# Side-chain replacements in a minibinder against peptidoglycan-recognition protein

The target was a peptidoglycan-recognition protein from turtles (Testudines).

Target sequence: GQNRSLPLGRSLSALVLLQTPEPCCKSPAWSSATAALVKSPQSFLLPYVIIHHTAGNRCTSQASCSRQVRGIQNYHMDTQRWPDIGYNFLIGEDGRVYEGRGWSTVGAHAYNWSAKSLGFSFLGNFSSRAPNAAALNAAKSLIQCAVSKGFLRRSYTLTGHRNVFPTSCPGNALYRVISKWPRFKGKP

Starting binder sequence: MEDIEIKLPLEKMKSDEDMKFKQEVDGKEYTVYIFPDKDSDVFLVAVVAPDGKVYRFTIPKKQ

Backbone model:
Amino acid sequence: GQNRSLPLGRSLSALVLLQTPEPCCKSPAWSSATAALVKSPQSFLLPYVIIHHTAGNRCTSQASCSRQVRGIQNYHMDTQRWPDIGYNFLIGEDGRVYEGRGWSTVGAHAYNWSAKSLGFSFLGNFSSRAPNAAALNAAKSLIQCAVSKGFLRRSYTLTGHRNVFPTSCPGNALYRVISKWPRFKGKP
Amino acid sequence: MEDIEIKLPLEKMKSDEDMKFKQEVDGKEYTVYIFPDKDSDVFLVAVVAPDGKVYRFTIPKKQ
Repeated sequence: GQNRSLPLGRSLSALVLLQTPEPCCKSPAWSSATAALVKSPQSFLLPYVIIHHTAGNRCTSQASCSRQVRGIQNYHMDTQRWPDIGYNFLIGEDGRVYEGRGWSTVGAHAYNWSAKSLGFSFLGNFSSRAPNAAALNAAKSLIQCAVSKGFLRRSYTLTGHRNVFPTSCPGNALYRVISKWPRFKGKP
Repeated sequence: MEDIEIKLPLEKMKSDEDMKFKQEVDGKEYTVYIFPDKDSDVFLVAVVAPDGKVYRFTIPKKQ
């Protein structure tokens, strides 16, 4: 794929009708509102990637990582009453990427930031140790994939969950690693 | 079915302040986010459907 989506048939879009102002309308309280007509492709690429950890057990195989992803999904849906797992994607120490909500569904991973970001979460607790090389490389590749597929702008800002919410996430050890990655900002 | 009409409060949208509000369209509740872009002269608009799908577009900050 190209960095740019094809105009039609390749991108999700919402068609929002543009409402021009009327000199005399029956509901003047909304006369200043405008609905925008939007056709495919998406008219903006996401500006942010936010890194998380799950703070749970590590996993180093597809079987164990899949079980953890399903467990987190169940918890988010059953306890938090969310429509799906909150992250867009998850990364295991098996070097695999697991699809959460995917590219085109808004996550529930960072209050007030999810609608303008992708949430990537490492499976495990990375307060005192960093993820292994396989997981770190998979995350870097996933970010570049997001850019090349046209979901994340080339000028994206990389940041950690703690940088946009009062939390220890993504853990001190992982945070130290990502703070040295390209495009990282501690104040996004 | 694929078209939704979202009303935007253009006169109240500030060039440096995020907005978030809900709007019901055809019995469904959408959450609308308006983010003034830091790098360009547009607002980034994200419309989140009840199922979590997001519709994204831009509008100019000035006419």

All structures and effects described here were computed, not measured in experiments.

## E5W + I59A

The first candidate replaced binder Glu5, a loop residue that grazed target Ala35, and Ile59, which had no lasting target contact from strand 4. Following E5W + I59A, predicted binding was reduced. The binder could not be placed reliably, so contacts offered no explanation. The starting design remained the current lead.

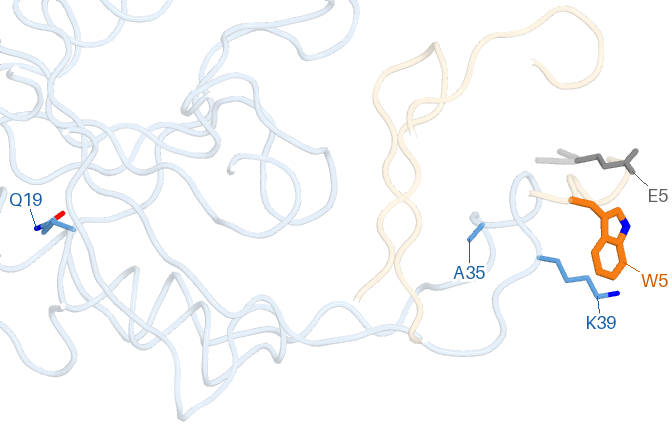
E5W, with the old side chain in gray, the new one in orange, and target Gln19, Ala35 and Lys39 in blue. These views use one predicted model apiece and draw its polar contacts as dashes; the text counts only contacts that most of the models share.

## G52Q + V54A

On binder strand 4, Gly52 shared a backbone hydrogen bond with target Val106, against which binder Val54 also packed. The pair of replacements was predicted to stabilize the complex and was carried forward.

Gln52 kept the backbone bond and reached target Pro83, while Ala54 only brushed target Ser104 and Val106. Binder Lys53 gained a hydrogen bond to target Thr105. The added contacts may have outweighed the lost packing.

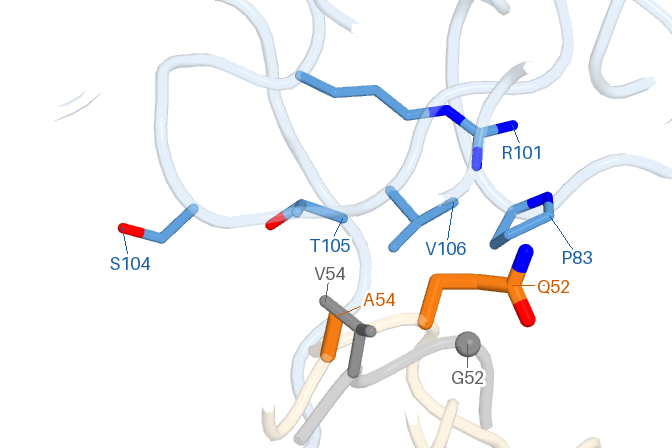
G52Q + V54A beside target Pro83, Ser104, Thr105 and Val106.

## D3S + L10P + F35Q + Y55K

Binder Phe35, on strand 2, rested against target Ala115 and Lys116. The binder's Asp3 and Leu10 (loops) and Tyr55 (strand 4) had no consistent partners. With these replacements in the binder, modelled affinity fell sharply, and the candidate was dropped. No dependable structure emerged. Exchanging a packed aromatic ring for a polar amide was one plausible cause.

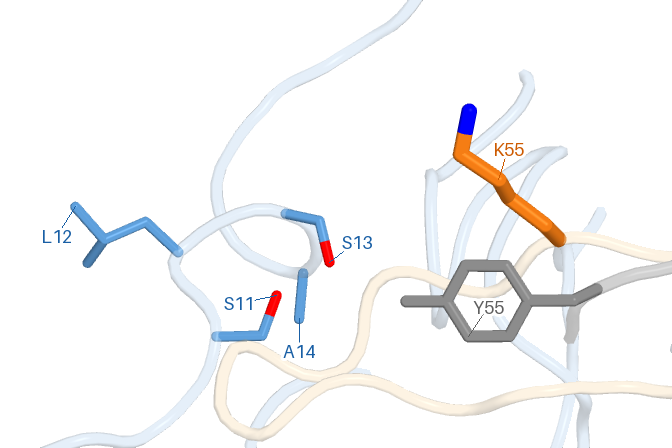
Y55K near target Ser11, Leu12, Ser13 and Ala14.

## Y55K

This candidate changed only binder Tyr55, which lacked a regular target contact. Following Y55K, predicted binding was enhanced, and the replacement joined the current lead.

The binder shifted, but Lys55 found no partner either, leaving the gain unexplained. The result suggested that the previous loss involved the other three replacements.

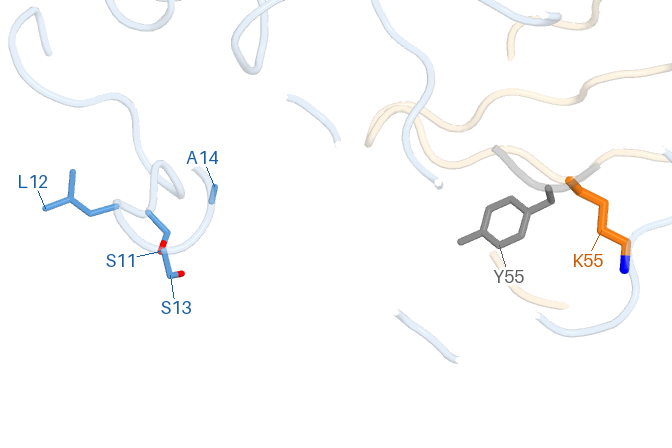
Y55K alongside the target stretch from Ser11 to Ala14.

## D18L + V48E

Binder loop residue Asp18 formed a salt bridge with target Lys116, and binder Val48, on strand 3, lay against target Val106. The computed outcome was a strongly destabilized complex, and neither replacement was kept.

The binder's position became uncertain. Leucine cannot form a salt bridge, and glutamate brings charge to a nonpolar contact, so either could have been responsible.

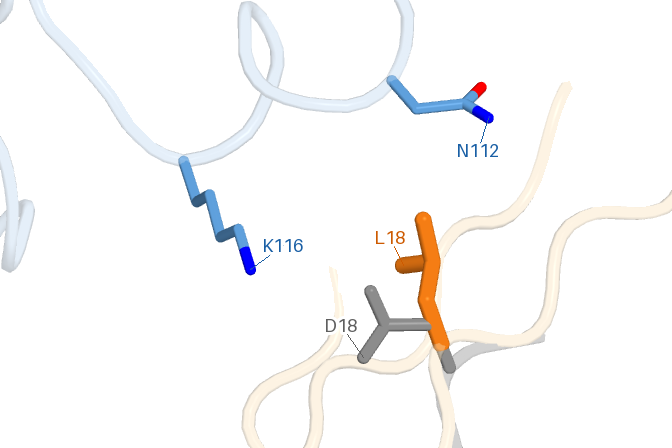
D18L laid onto the earlier pose, with target Asn112 and Lys116.

## K38R + D39P + L44V + F57Y

In a binder loop, Lys38 hydrogen-bonded to the backbone of target Pro188, and Asp39 paired with target Arg153. Binder Leu44 (strand 3) packed against target Phe44 and Pro47, while binder Phe57 (strand 4) skimmed target Ser43 and Phe44. When all four were replaced, predicted affinity fell steeply, and the current lead stood.

No trustworthy complex was obtained. Proline removed a negative charge and valine shortened a packing side chain, both possible reasons.

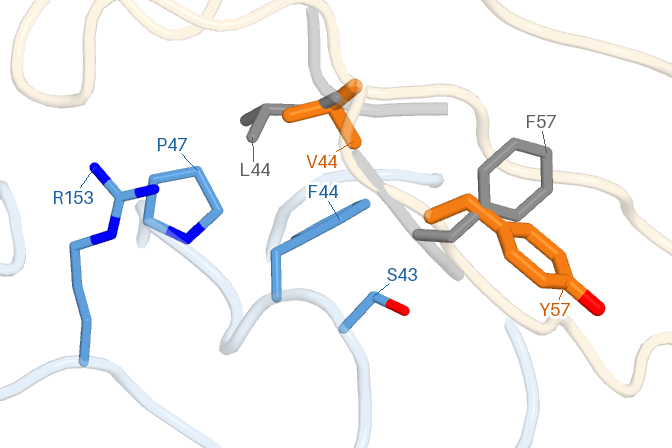
F57Y + L44V superimposed on the earlier pose, near target Ser43, Phe44, Pro47 and Arg153.

## D39E + Q52M

Binder Asp39 made the salt bridge to target Arg153, and binder Gln52 by now held only its backbone bond to target Val106. Following D39E + Q52M, modelled binding was enhanced, and both were carried forward.

Glu39 retained the bridge, packed along target Arg153 and hydrogen-bonded to target Ser155, probably because glutamate offers the same charge with longer reach. Met52 added packing against target Val106 to the backbone bond. Their contributions were not separated.

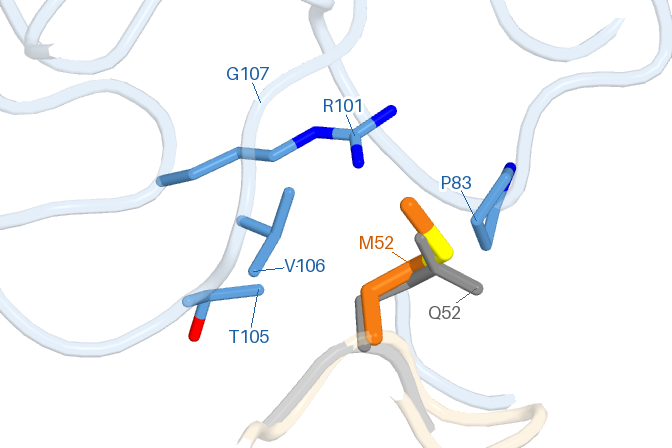
Q52M among target Pro83, Arg101, Thr105 and Val106.

## M52G + K55A

Binder Met52 met target Val106 through both backbone and side chain, whereas binder Lys55 had no settled contact. These replacements left the complex's predicted stability about unchanged and were not adopted.

In a shifted pose, Gly52 kept only the backbone bond, and Ala55 packed against target Leu18. The changes may have offset each other, or both mattered little.

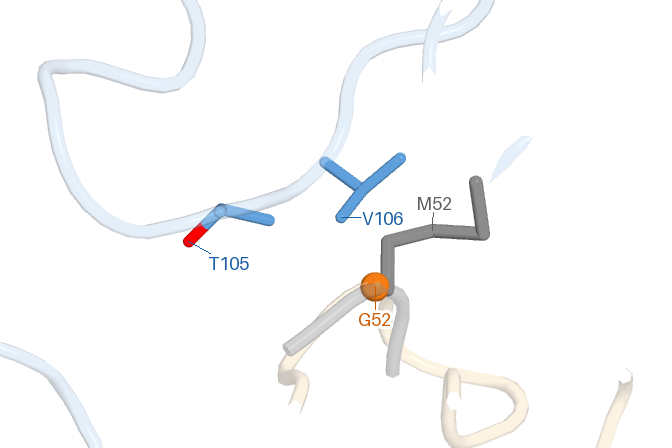
M52G by target Thr105 and Val106, with the old binder laid onto the new pose.

## K22R + A46N

Binder Lys22, on strand 1, had no persistent target contact, and binder Ala46, on strand 3, lightly touched target Ala115. With K22R + A46N in the binder, computed affinity fell greatly, so the pair was discarded.

Asn46 packed against target Phe44 and bonded to the backbone of target Ala115. However, binder Lys20, Lys53 and Arg56 lost their hydrogen bonds to target Asn112, Thr105 and Ala115, respectively. Asparagine may have displaced binder Arg56 from their shared partner: a new contact can cost existing ones.

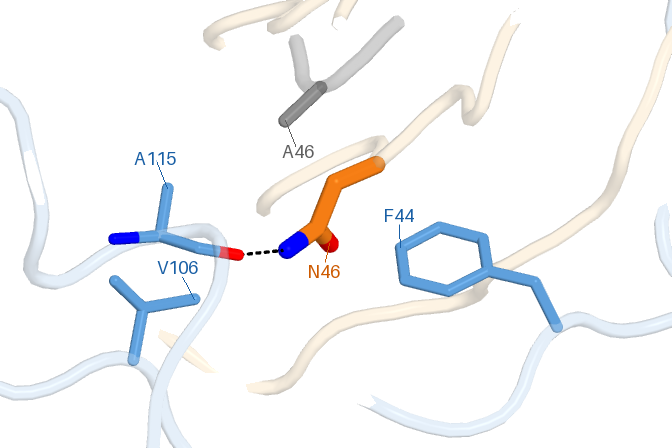
A46N with target Phe44, Val106 and Ala115.

## F35L + E39L + M52V + F57I

Binder Phe35 contacted target Ala115 and Lys116, and binder Glu39 engaged target Arg153 and Ser155. Binder Met52 held target Val106, while binder Phe57 grazed target Gln42, Ser43 and Phe44. Following the four replacements, predicted binding was severely reduced, and the current lead was retained.

The new contacts could not be established, but losing the acid at 39 or the ring at 35 could have contributed.

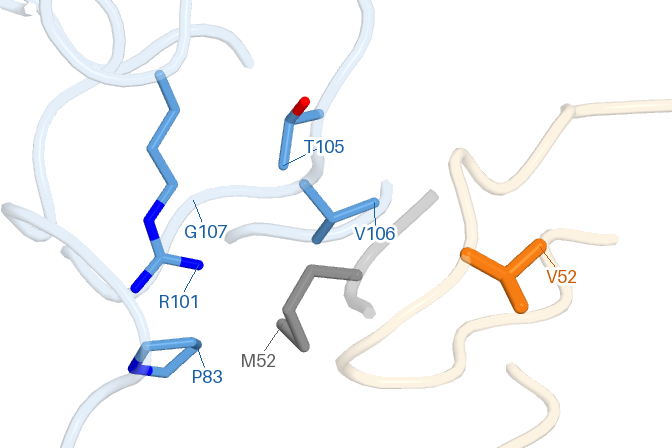
M52V laid onto the earlier pose, near target Pro83, Thr105 and Val106.

## V25H + F35V

Binder Val25, on strand 1, had no regular partner, while binder Phe35 leaned on target Ala115 and Lys116. The modelled outcome was a much less stable complex, and the candidate was set aside.

No clear binding arrangement remained. Valine was perhaps too short to stand in for the ring, although His25 might also have disturbed the binder's fold.

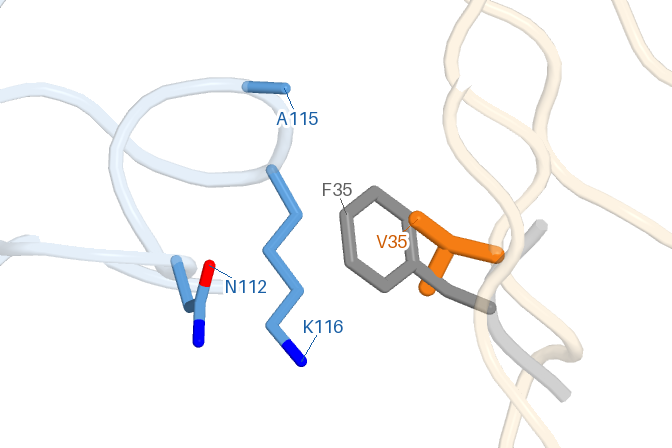
F35V beside target Asn112, Ala115 and Lys116.

## F35L + E39R + L44F + A46T

Binder Phe35 packed against target Ala115 and Lys116, and binder Ala46 just reached that alanine. Binder Glu39 bonded to target Arg153 and Ser155, and binder Leu44 sat against target Phe44 and Pro47. When these replacements went in, expected affinity fell sharply, and none was kept.

The complex could not be modelled with confidence. Repulsion between binder Arg39 and target Arg153 was one possibility, and altered packing another.

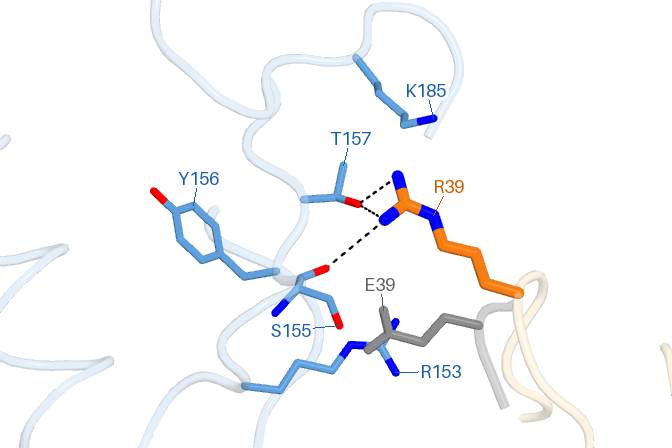
E39R near target Arg153, Ser155 and Lys185.

## S15P + E29L + P50M + M52G

Binder Ser15 and Pro50 (loops) and Glu29 (strand 2) lacked lasting target contacts, while binder Met52 packed against and bonded to target Val106. Following these replacements, predicted binding was enhanced, and the candidate became the current lead.

Pro15 and Leu29 found no partners, Met50 brushed target Pro83, and Gly52 preserved the backbone bond. The pose shifted, with binder Lys20 gaining a hydrogen bond to target Tyr111 and binder Lys53 losing its bond to target Thr105. The binder may have seated better, but no single replacement could be credited.

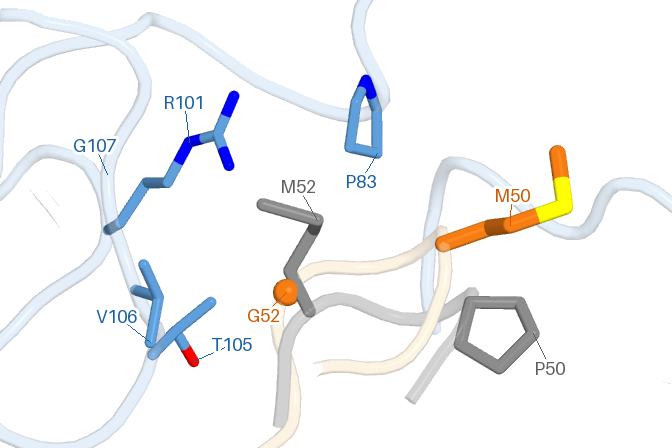
M52G + P50M with target Pro83, Arg101, Thr105 and Val106.

## I4L

Binder Ile4 lay in a loop without a consistent target contact. I4L left the computed stability of the complex essentially unchanged and was not carried forward. Leu4 also lacked a partner, as might be expected for a conservative replacement away from the interface.

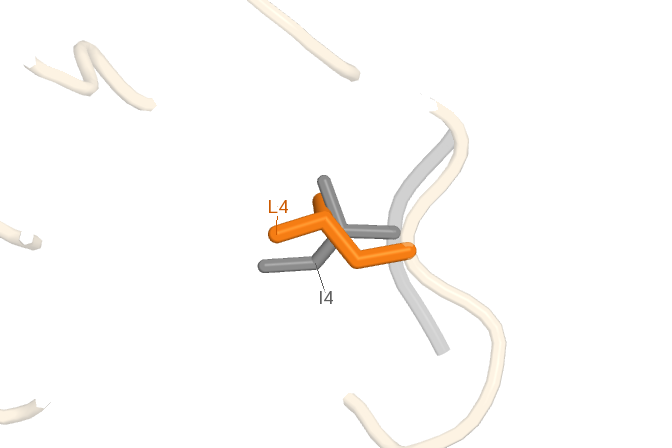
I4L, with no target residue close enough to be drawn.

## K20R + D37A + K38L + F57W

Binder Lys20, on strand 1, hydrogen-bonded to target Tyr111 and Asn112. In a binder loop, Asp37 formed a salt bridge with target Arg153, and Lys38 bonded to the backbone of target Pro188. Binder Phe57 grazed target Phe44. With all four replaced, predicted affinity fell far below that of the current lead, which stayed.

No reliable pose was found. Removing two neighboring polar contacts from the loop may have contributed.

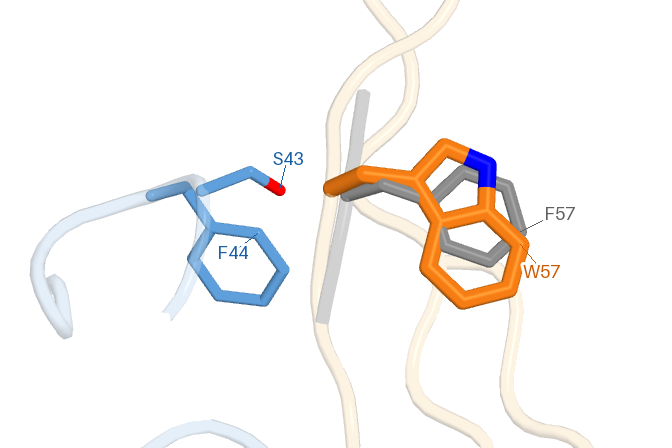
F57W superimposed on the earlier pose, beside target Ser43 and Phe44.

## D37I + L44Q + K53T + F57V

Binder Asp37 paired with target Arg153, and binder Leu44 packed against target Phe44 and Pro47. On binder strand 4, Lys53 and Phe57 lightly touched target Thr105 and Phe44, respectively. Following these replacements, modelled binding was greatly reduced, and the candidate was dropped.

Its placement was uncertain. A lost salt bridge and a polar amide facing a hydrophobic patch were both plausible causes.

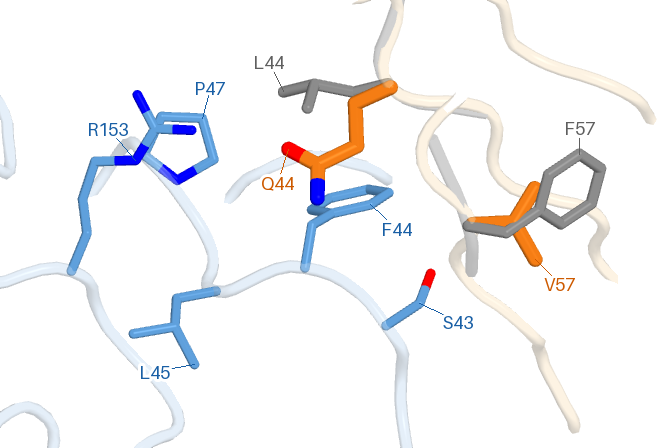
L44Q + F57V laid onto the earlier pose, near target Ser43, Phe44 and Pro47.

## Y33I + D37M

Binder Tyr33, on strand 2, rested on target Ala115, and binder Asp37 bridged to target Arg153. The pair was predicted to destabilize the complex severely and was not kept.

No convincing structure resulted. Methionine could not supply the charge, and isoleucine may not have matched the ring's packing.

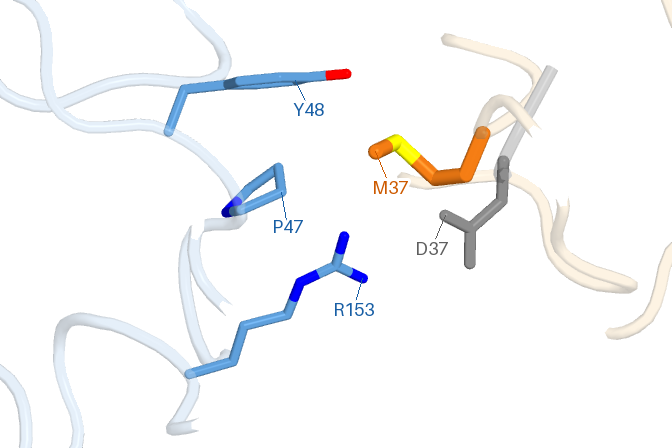
D37M with target Pro47, Tyr48 and Arg153.

## The final design and the target's preferences

The best design carried S15P + E29L + D39E + P50M + V54A + Y55K, with position 52 back at glycine. It was predicted to bind far better than the start, and its interface was modelled with confidence.

Final binder sequence: MEDIEIKLPLEKMKPDEDMKFKQEVDGKLYTVYIFPDKESDVFLVAVVAMDGKAKRFTIPKKQ

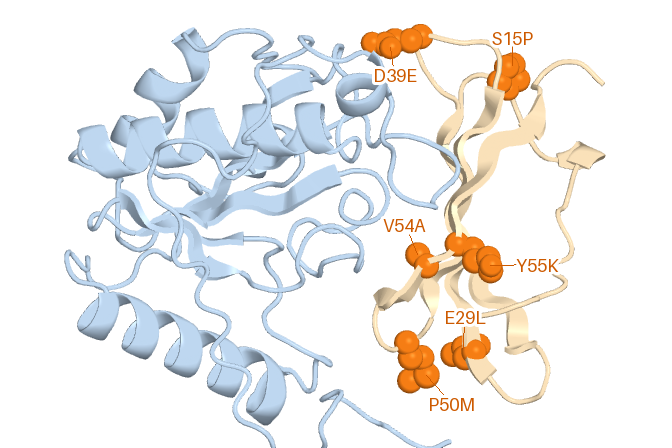
The whole final complex, with the target in pale blue, the binder in pale orange and side chains that differ from the start as orange spheres.

The predictions favored acidic binder loops facing the target's basic residues: Asp18 for target Lys116, and Asp37 and Glu39 for target Arg153, with the glutamate also reaching target Ser155. Binder Lys20 added hydrogen bonds to target Tyr111 and Asn112, and binder Lys38 to the backbone of target Pro188.

On the binder's strands, they favored aromatic rings at 33 and 35 over target Ala115, leucine at 44 against target Phe44 and Pro47, and valine at 48 against target Val106. Binder Arg56 and Thr58 also covered target Phe44, with the arginine bonding to the target backbone at Ser43 and Ala115. Binder position 52 supplied a backbone bond to target Val106 whether it held glycine, glutamine or methionine.

The predictions disfavored candidates that removed the loop acids or those aromatic rings, replaced binder Leu44, put a charge at 48 or enlarged binder Ala46. Each such change came with other replacements, so its individual cost remained an inference.